# Reading an antibody interface with a Flavobacterium RNA ligase family protein

The target was a 2'-5' RNA ligase family protein from Flavobacterium, possibly just one domain of it.

Target sequence: MENKYSLAFIPDSNTIEEIKKMKLQLADKIGWYNSKNSLAHITICEFSTTENNIEIVKKQIDRKTSTYSPIEIELNGFDSYPNGAFFIKPSEDSISELKNIMKSLTTTLSINKIYKSSEPHLSIARKLDDKKLNTANNLFQKINLSFLCHSVFLRKFNPSIKQFEIIDSFEFKNEDSSEEIQGSLF

Starting antibody Fv: VH: QVQLVQSGAEVKKPGASVKVSCKVSGYPLTNLITHWVRQAPGKGLEWMGGFYHAFDLRIYAQKFQGRVTMTEDTSTDTAYMELSSLRSEDTAVYYCATTDYGWESAGEIDPWGQGTLVTVSS VL: QSVVTQPPSVSAAPGQKVTISCSGSSSDFDDYYASWYQQLPGTAPKLLIYDNDERESGIPDRFSGSKSGTSATLGITGLQTGDEADYYCGTYDYDTDYYVFGGGTKLTVL

The predicted pose of the binder on its target:
Amino acid sequence: MENKYSLAFIPDSNTIEEIKKMKLQLADKIGWYNSKNSLAHITICEFSTTENNIEIVKKQIDRKTSTYSPIEIELNGFDSYPNGAFFIKPSEDSISELKNIMKSLTTTLSINKIYKSSEPHLSIARKLDDKKLNTANNLFQKINLSFLCHSVFLRKFNPSIKQFEIIDSFEFKNEDSSEEIQGSLF
Amino acid sequence: QVQLVQSGAEVKKPGASVKVSCKVSGYPLTNLITHWVRQAPGKGLEWMGGFYHAFDLRIYAQKFQGRVTMTEDTSTDTAYMELSSLRSEDTAVYYCATTDYGWESAGEIDPWGQGTLVTVSS
Amino acid sequence: QSVVTQPPSVSAAPGQKVTISCSGSSSDFDDYYASWYQQLPGTAPKLLIYDNDERESGIPDRFSGSKSGTSATLGITGLQTGDEADYYCGTYDYDTDYYVFGGGTKLTVL
Repeated sequence: MENKYSLAFIPDSNTIEEIKKMKLQLADKIGWYNSKNSLAHITICEFSTTENNIEIVKKQIDRKTSTYSPIEIELNGFDSYPNGAFFIKPSEDSISELKNIMKSLTTTLSINKIYKSSEPHLSIARKLDDKKLNTANNLFQKINLSFLCHSVFLRKFNPSIKQFEIIDSFEFKNEDSSEEIQGSLF
Repeated sequence: QVQLVQSGAEVKKPGASVKVSCKVSGYPLTNLITHWVRQAPGKGLEWMGGFYHAFDLRIYAQKFQGRVTMTEDTSTDTAYMELSSLRSEDTAVYYCATTDYGWESAGEIDPWGQGTLVTVSS
Repeated sequence: QSVVTQPPSVSAAPGQKVTISCSGSSSDFDDYYASWYQQLPGTAPKLLIYDNDERESGIPDRFSGSKSGTSATLGITGLQTGDEADYYCGTYDYDTDYYVFGGGTKLTVL
């Protein structure tokens, strides 16, 4: 029996609150919309696996993320698709740094059913019709937020609420691969 | 606006194969699930399977296992469905239709292609 | 495998209201989300309702949806002759990744 999981970057509480304000501001203009209540995040990958295998995957994540250093992420633009997706973009430098982590992390995971995000982005809304999408594009033109990215979060999908829920976190510890044998020096 | 445009009607003989195309515009195919749904004359909707493009994952309804193949060309944002060993009861309108990627979408199917009539006759 | 059942037909006069039911055979349907599709004669299906009760953009508010346990309902008030169509419920089965359609309900407006 397999469950559905996600790995994501999640911004700090101040950034989450600012994005929540933007989602509420949009709702004031267009009413309720898809993704209004979802927590702000940047998806790394989504996958399916068993409860037994997820424990192995957690160890792979922990080992790899322990070698990363925290990075400052700038959110400085918006973009959309005609299908109604509206989202925040990181700066070009932040995109590059996020892509390095995303690629490094996902290549170590032994998972057959995996979607790997290619372009880091922070979704605001989905399924907006043309009129609502135009409203969003007119309402939100500039953003300059930043946050310290220091962890990866593992989420499990809950069909009863149609949302991913955080079940674990993995801190960046700035360890190198030689530190994996650190106990042998003492 | 996302649009799905299917290939034209086809007439086939029993035992042949048919391959129907579905060109998606206005959204990357890799962010979609493409469903194939058929409807025989006077009958209801019958889900044949789905292609989760993001996962490179094909899920076929049990009735069509072994006869259906779903493929993609992401460079042209085109999905394909091939049904082999055709018989007269395969005469139907074949729809492609999409669901936005991700389990958070509730799986609603929107939009739909215009349909492709496949007639199987001797 | 999940199965959803609809009445084969319903009818009502113009201006009246009608409900169309969609019943799941599995307790898993309680956790899933219903969508409703309208198929006018000779056309592709069109999404009316998703997430049990959310109207798709451009759908009049005389169309409504609800779901309680293993039963979902499409309601249509102020019936018009243009509402004469086949109506399908559908759900995504999160356990199998199959999509499941009901058998369809033919609405006749007399």

The site spanned strands and loops. It offered aromatic side chains (Trp32, Phe47, Tyr115, Phe157, Phe164), basic ones (Lys4, Arg126, Lys127, Lys162) and acidic ones (Glu46, Asp129).

Binder residues carry the prefix H: for heavy chain or L: for light chain, and are numbered sequentially rather than by an antibody scheme. Unprefixed residues belong to the target. All structures and binding effects here were computed and should not be taken as experimental results.

## 1. H:S105N

In the H:S105N variant, the bond with the target was predicted to be far stronger than in the starting design. H:Ser105, in CDR-H3, had only grazed Arg126 and Lys162, whereas asparagine hydrogen-bonded to Arg126. Its longer amide side chain probably reached a donor that serine could not.

The surroundings shifted too. L:Tyr33 gained packing against Ser160 and Ile161, and L:Asp51 against Lys162, while H:Glu104 left Phe157 and Phe164 and L:Tyr94 lost a backbone hydrogen bond to Lys4. This variant became the best design so far.

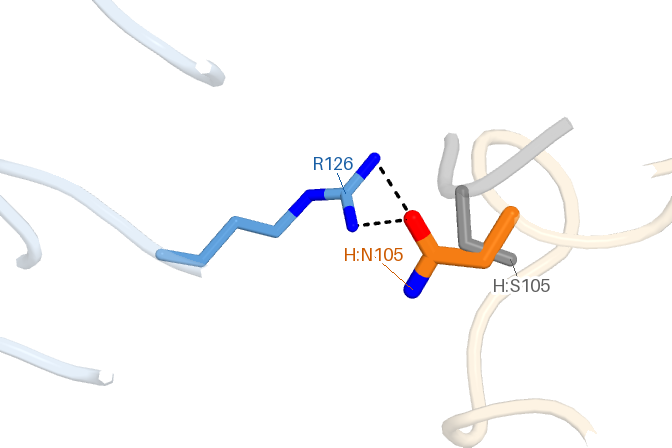
H:S105N beside Arg126, with the old side chain in gray, the new one in orange and target residues in blue. Each close-up shows one of several predicted models, with close polar atoms joined by dashes; a bond that most other predictions lack is treated as absent in the text.

## 2. H:D100Y and L:Y50R

Predicted binding after H:D100Y and L:Y50R was weaker than in the best design so far. In CDR-H3, H:Tyr100 packed against Lys127, which the aspartate had only skimmed. In the framework, L:Arg50 lay against Trp32, previously just brushed by tyrosine.

H:Glu104 gained a salt bridge to Arg126, but the L:Glu56 bridge to Lys127 and the L:Ser57 hydrogen bond to Asp129 disappeared. Both mutations made the binder less negative near a basic loop, a plausible cost, though this variant could not separate them. Neither was kept.

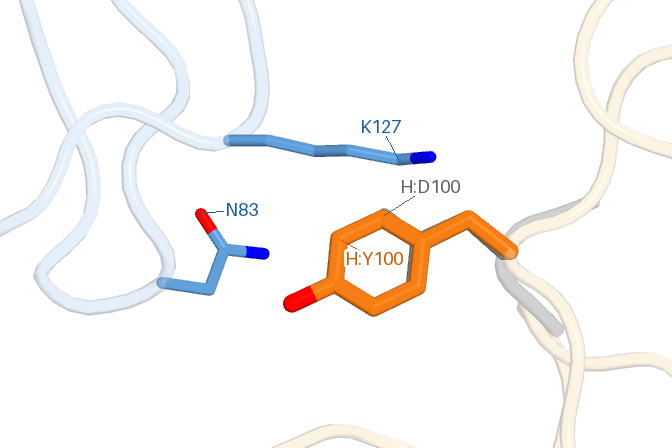
H:D100Y shown with Asn83 and Lys127.

## 3. H:Y101P and H:W103P

With H:Y101P and H:W103P engineered into CDR-H3, the target was expected to find the binder a far looser partner. H:Tyr101 had hydrogen-bonded to Glu46 and packed against Glu46 and Tyr115, whereas proline made no lasting contact. H:Pro103 retained tryptophan's contacts with Lys4, Phe157 and Phe164 but lost Phe47.

Proline is small and restricts the backbone, so lost aromatic surface and altered loop shape could both have contributed. The pair was discarded.

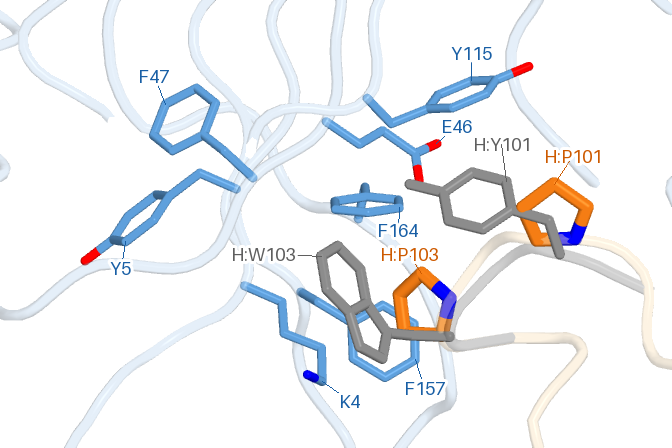
H:Y101P and H:W103P among Lys4, Glu46, Phe47, Tyr115, Phe157 and Phe164.

## 4. L:D97A

The L:D97A variant was predicted to associate far less readily than the best design so far. L:Asp97, in CDR-L3, had formed a salt bridge with Lys4, and with alanine the binder could not be placed reliably. A methyl group cannot pair with a lysine's charge, which suggested that this bridge helped anchor the complex. The aspartate stayed.

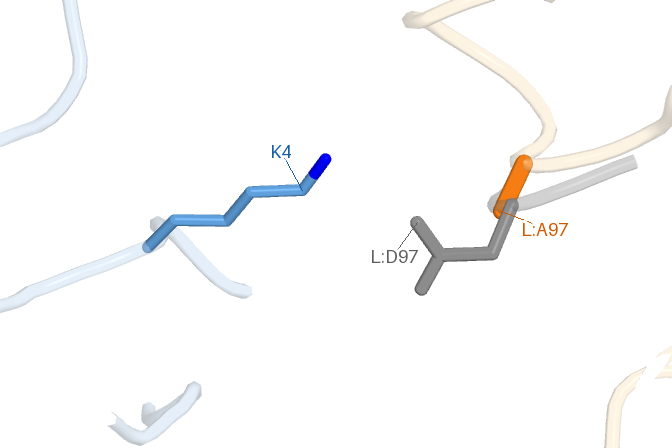
L:D97A next to Lys4.

## 5. L:Y94T

In the L:Y94T variant, the modelled bond with the target was far weaker. L:Tyr94, also in CDR-L3, had rested against Phe157 and Pro159, and its replacement left no trustworthy model of the complex. Threonine kept a hydroxyl but probably lacked the reach and flat surface to cover those rings. Tyrosine was retained.

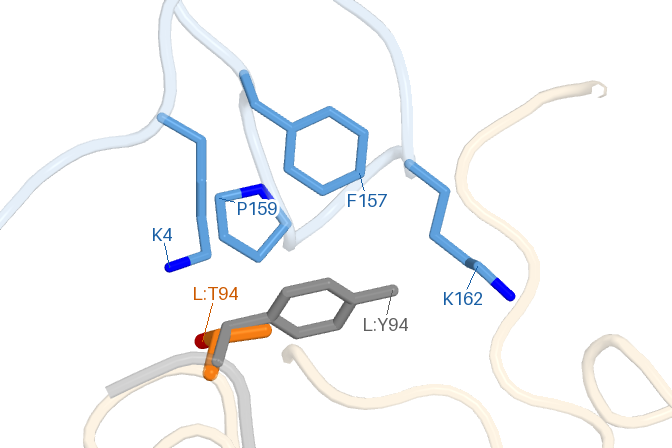
L:Y94T laid onto the earlier design's pose, with Lys4, Phe157, Pro159 and Lys162.

## 6. L:Y50M and L:E54M

Predicted binding after L:Y50M and L:E54M was about the same. L:Met50 packed against Lys127, which tyrosine had only grazed. In CDR-L2, L:Met54 lay against Trp32 as glutamate had, while nearby L:Asp51 lost its packing against Lys162.

Methionine and glutamate both have flexible, unbranched stems, so the Trp32 contact may have depended more on shape than on charge. The pair brought no clear advantage and was not carried forward.

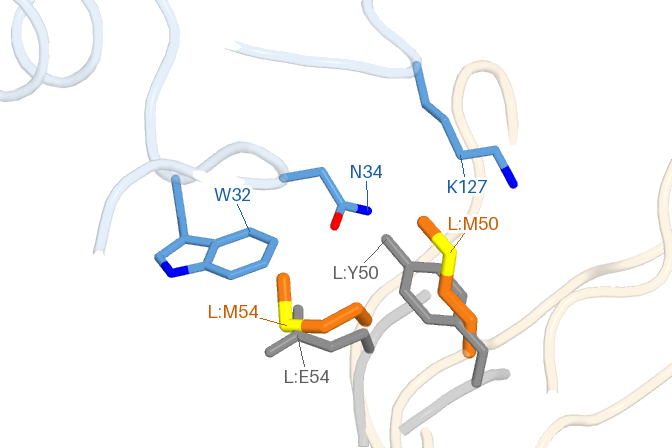
L:Y50M and L:E54M with Trp32, Asn34 and Lys127.

## 7. H:D100Y

With H:D100Y introduced alone, the binder was expected to be a looser partner. Tyrosine again packed against Lys127, where aspartate had made only glancing contact, and H:Trp103 again had its neighborhood disturbed, losing Phe47.

This mutation was therefore enough to produce a loss like that of variant 2. Removing negative charge near Arg126 and Lys127, or crowding CDR-H3, may have outweighed the new packing. It was set aside.

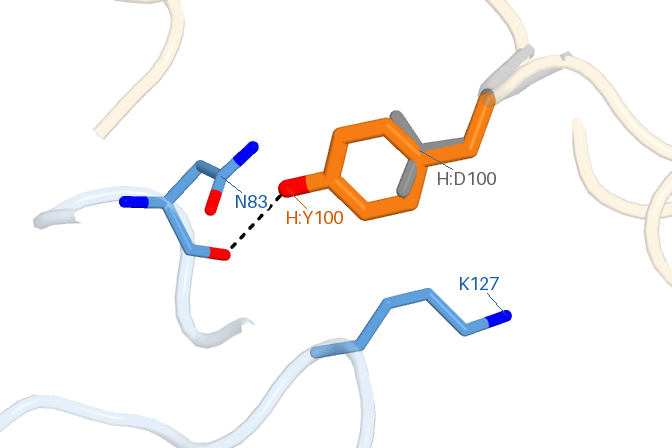
H:D100Y alone, near Asn83 and Lys127.

## 8. H:G107W and L:D31L

The variant carrying H:G107W and L:D31L was predicted to associate far less readily. H:Gly107 in CDR-H3 had been in marginal contact with Lys162, and L:Asp31 in CDR-L1 with Pro159. The mutated binder had no dependable placement.

Such faint contacts did not explain the loss. Tryptophan may have crowded a loop that needed glycine's flexibility, or leucine may have suited its polar surroundings poorly. Both were dropped.

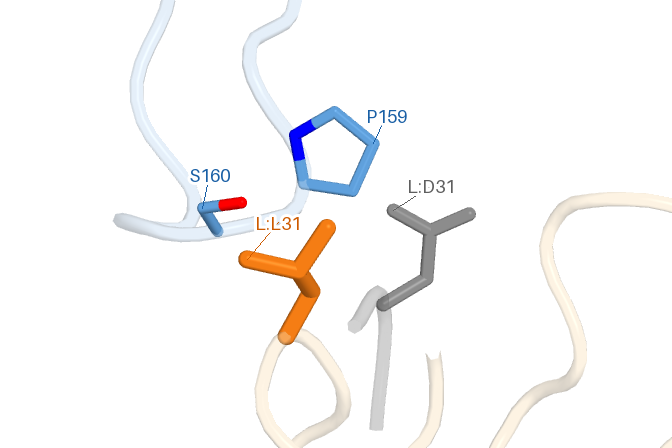
L:D31L overlaid on the earlier design's pose, beside Pro159 and Ser160.

## 9. H:Y27G and H:N105V

In the variant with H:Y27G and H:N105V, the computed bond with the target was far weaker. H:Tyr27, in CDR-H1, had packed against Asn83 and hydrogen-bonded to it, and H:Asn105 had hydrogen-bonded to Arg126. No convincing complex emerged after the change.

Neither glycine nor valine can make a side-chain hydrogen bond, so either loss could have mattered. The pair was rejected.

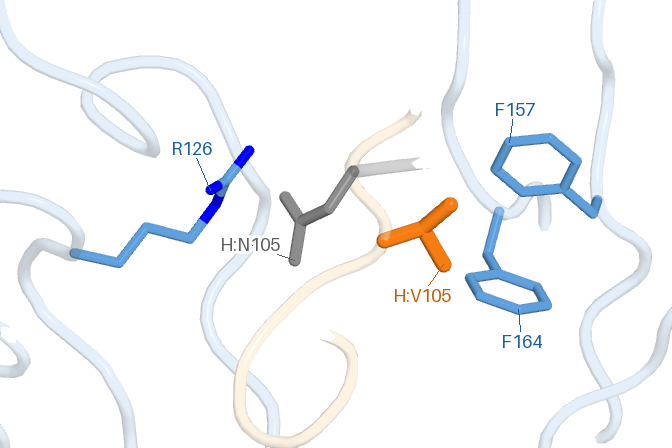
H:N105V laid onto the earlier design's pose, with Arg126, Phe157 and Phe164.

## 10. H:E108V

Predicted binding after H:E108V was weaker. H:Glu108, in CDR-H3, had formed salt bridges with Arg126 and Lys127, whereas valine scarcely reached Lys127. A short, neutral side chain apparently could not replace a carboxylate facing this basic pair.

L:Asp31 gained a hydrogen bond to Ser160, but H:Asp56 lost its backbone hydrogen bond to Lys113 and L:Tyr33 left Ile161. Glutamate was kept.

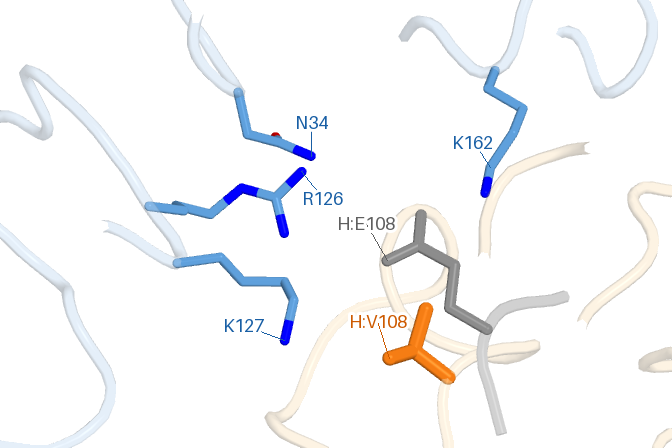
H:E108V with Asn34, Arg126, Lys127 and Lys162.

## 11. H:N31H and L:D95S

With H:N31H and L:D95S built in, the target was expected to find the binder a tighter partner. Position H:31, in CDR-H1, made no persistent contact as either asparagine or histidine. In CDR-L3, L:Asp95 had brushed Met1, and serine had no stable partner.

The gains appeared elsewhere: H:Asp110 recovered a salt bridge to Lys127, and L:Tyr94 its backbone hydrogen bond to Lys4. The effect was presumably indirect, perhaps through loop positioning, and could not be assigned to either mutation. Both were carried forward in the new best design so far.

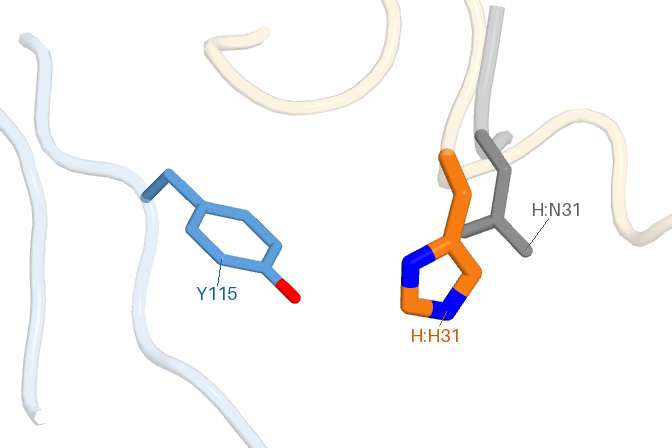
H:N31H shown with Tyr115.

## 12. H:W103P

The H:W103P variant was predicted to associate far less readily than the updated best design so far. H:Trp103 had nestled among Lys4, Phe47, Phe157 and Phe164. Unlike in variant 3, no reliable pose was found with proline.

Here the mutation caused a large predicted loss without any change at H:Tyr101. The broad indole ring probably filled this aromatic patch in a way that proline could not. Tryptophan stayed.

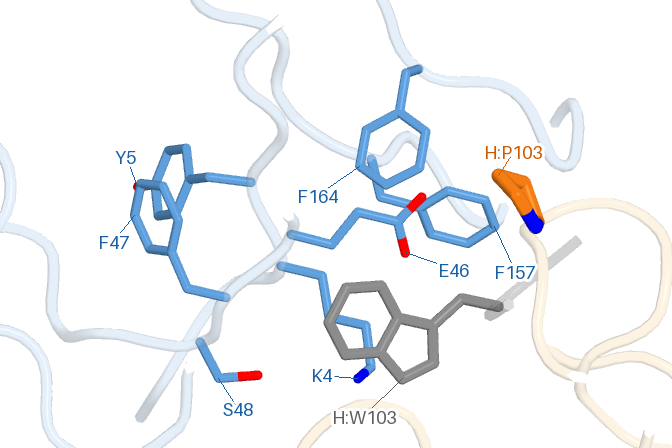
H:W103P amid Lys4, Tyr5, Glu46, Phe47, Phe157 and Phe164.

## 13. H:A106L

In the H:A106L variant, the bond with the target was predicted to be weaker. Neither alanine nor leucine held a consistent target contact at this CDR-H3 position.

H:Trp103 gained hydrogen bonds with Tyr5 and Glu46, and H:Phe55 exchanged packing against Glu46 for Lys113. Meanwhile, the hydrogen bonds from H:Tyr27 to Asn83 and from L:Tyr94 to Lys4 were lost. The extra bulk may have shifted the loop and its neighbors, though the contacts gave no clear cause. Alanine was retained.

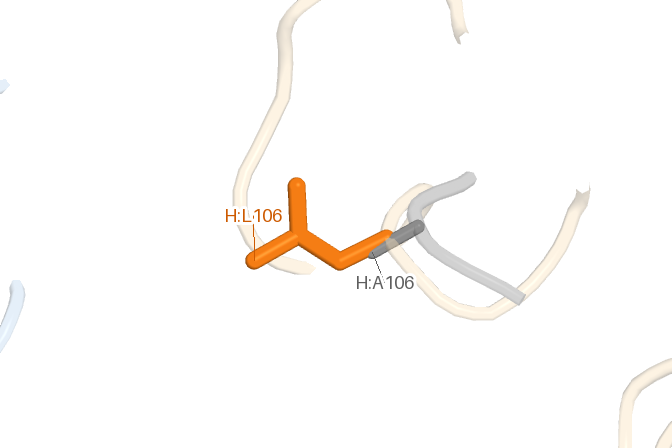
H:A106L, with no target residue close enough to be drawn.

## 14. H:W103R

Modelled binding after H:W103R was far weaker. Tryptophan's packing against Lys4, Phe47, Phe157 and Phe164 gave way to a complex that could not be confidently modelled.

Arginine is large and can stack on rings, but it would also put positive charge near Lys4. Together with the proline result, this suggested a need for broad, uncharged aromatic surface. The mutation was discarded.

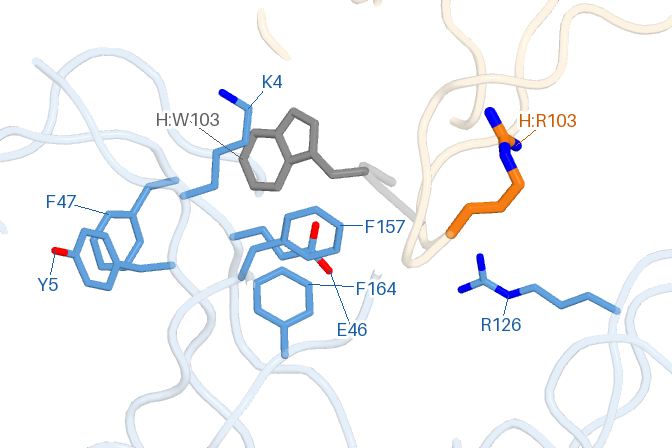
H:W103R overlaid on the earlier design's pose, with Lys4, Phe47, Arg126, Phe157 and Phe164.

## 15. L:E54I

Given L:E54I, the binder was expected to be a far looser partner. L:Glu54 had packed against Trp32, and isoleucine yielded no credible pose.

Lost charge alone was an unlikely explanation, since neutral methionine had been tolerated in variant 6, albeit with another mutation and on an earlier design. Isoleucine branches next to the backbone and may have fitted poorly in CDR-L2 or against Trp32. It was not kept.

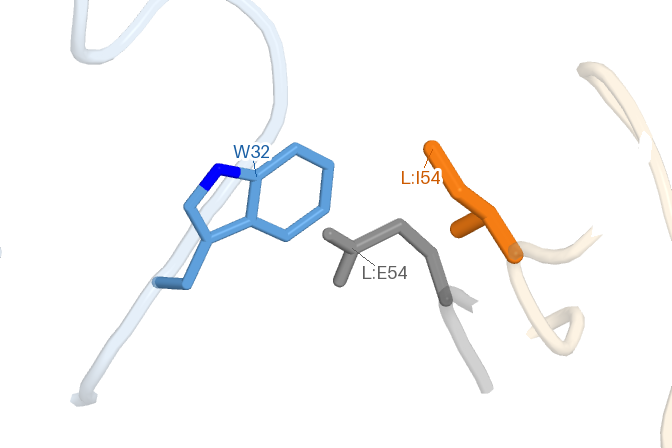
L:E54I beside Trp32.

## 16. L:D51Q

The L:D51Q variant was predicted to associate far less readily. L:Asp51, in CDR-L2, had both packed against Lys162 and formed a salt bridge with it. With glutamine, the binder's position became uncertain.

Glutamine is polar but longer and neutral, so the lysine seemed to need a negative charge at the appropriate distance. Aspartate remained.

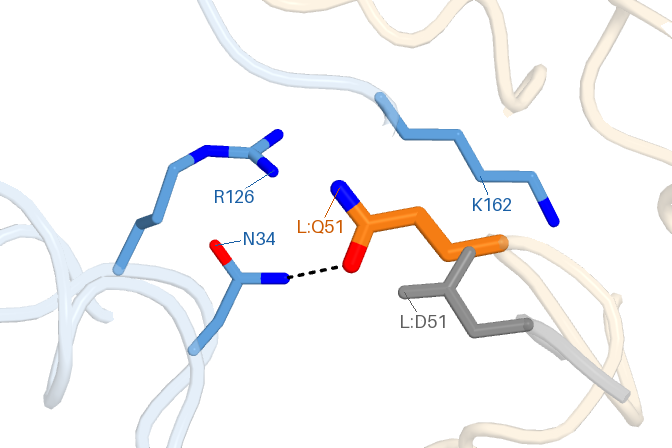
L:D51Q with Asn34, Arg126 and Lys162.

## 17. H:W103P and L:Y33L

In the variant combining H:W103P and L:Y33L, the computed bond with the target was far weaker. Besides H:Trp103 and its aromatic contacts, this removed L:Tyr33 of CDR-L1, which had hydrogen-bonded to the Ser160 backbone and packed along Ser160, Ile161 and Lys162. No dependable pose resulted.

Leucine lacks the hydroxyl for that bond, but H:W103P alone had already caused a large predicted loss, so the cost of L:Y33L remained unknown. Neither was adopted.

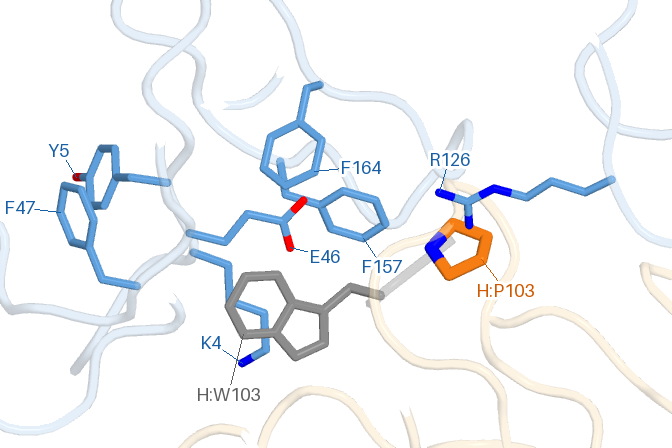
H:W103P laid onto the earlier design's pose, with Lys4, Glu46, Phe47, Phe157 and Phe164.

## What the predictions favored

The best design overall was variant 11, carrying H:S105N, H:N31H and L:D95S. It was predicted to bind far better than the start, with a moderately confident interface.

Final sequence: VH: QVQLVQSGAEVKKPGASVKVSCKVSGYPLTHLITHWVRQAPGKGLEWMGGFYHAFDLRIYAQKFQGRVTMTEDTSTDTAYMELSSLRSEDTAVYYCATTDYGWENAGEIDPWGQGTLVTVSS VL: QSVVTQPPSVSAAPGQKVTISCSGSSSDFDDYYASWYQQLPGTAPKLLIYDNDERESGIPDRFSGSKSGTSATLGITGLQTGDEADYYCGTYDYSTDYYVFGGGTKLTVL

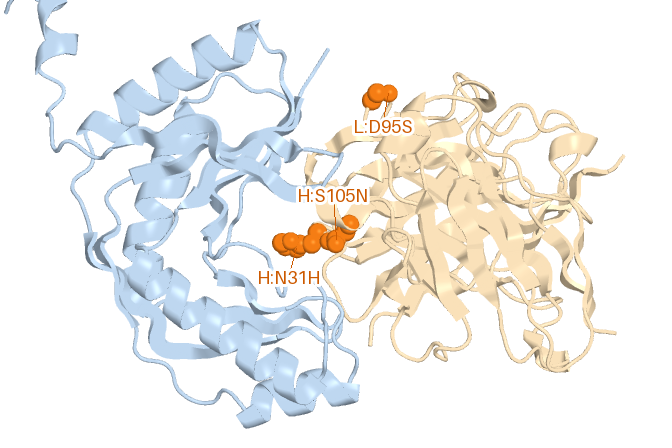
The whole final complex, with the target in pale blue, the binder in pale orange and side chains that differ from the start as orange spheres.

The predictions favored large aromatics against the target's aromatic patch: H:Trp103 at Phe47, Phe157 and Phe164, and L:Tyr94 at Phe157 and Pro159. H:Tyr27, H:Tyr101 and L:Tyr33 also made close contacts, but were never mutated alone.

They also favored acids facing the basic residues: L:Asp97 at Lys4, L:Asp51 at Lys162, and H:Glu108 at Arg126 and Lys127. Aspartate was preferred to tyrosine at H:100, and an unbranched side chain appeared to suit L:54 beside Trp32. Asparagine at H:105 gave the clearest single gain, although its Arg126 hydrogen bond did not persist in the final model.

The changes to avoid, on these predictions, were neutralizing those acids, shrinking the central aromatics, placing proline or arginine at H:103, branching at L:54 and adding bulk at H:106.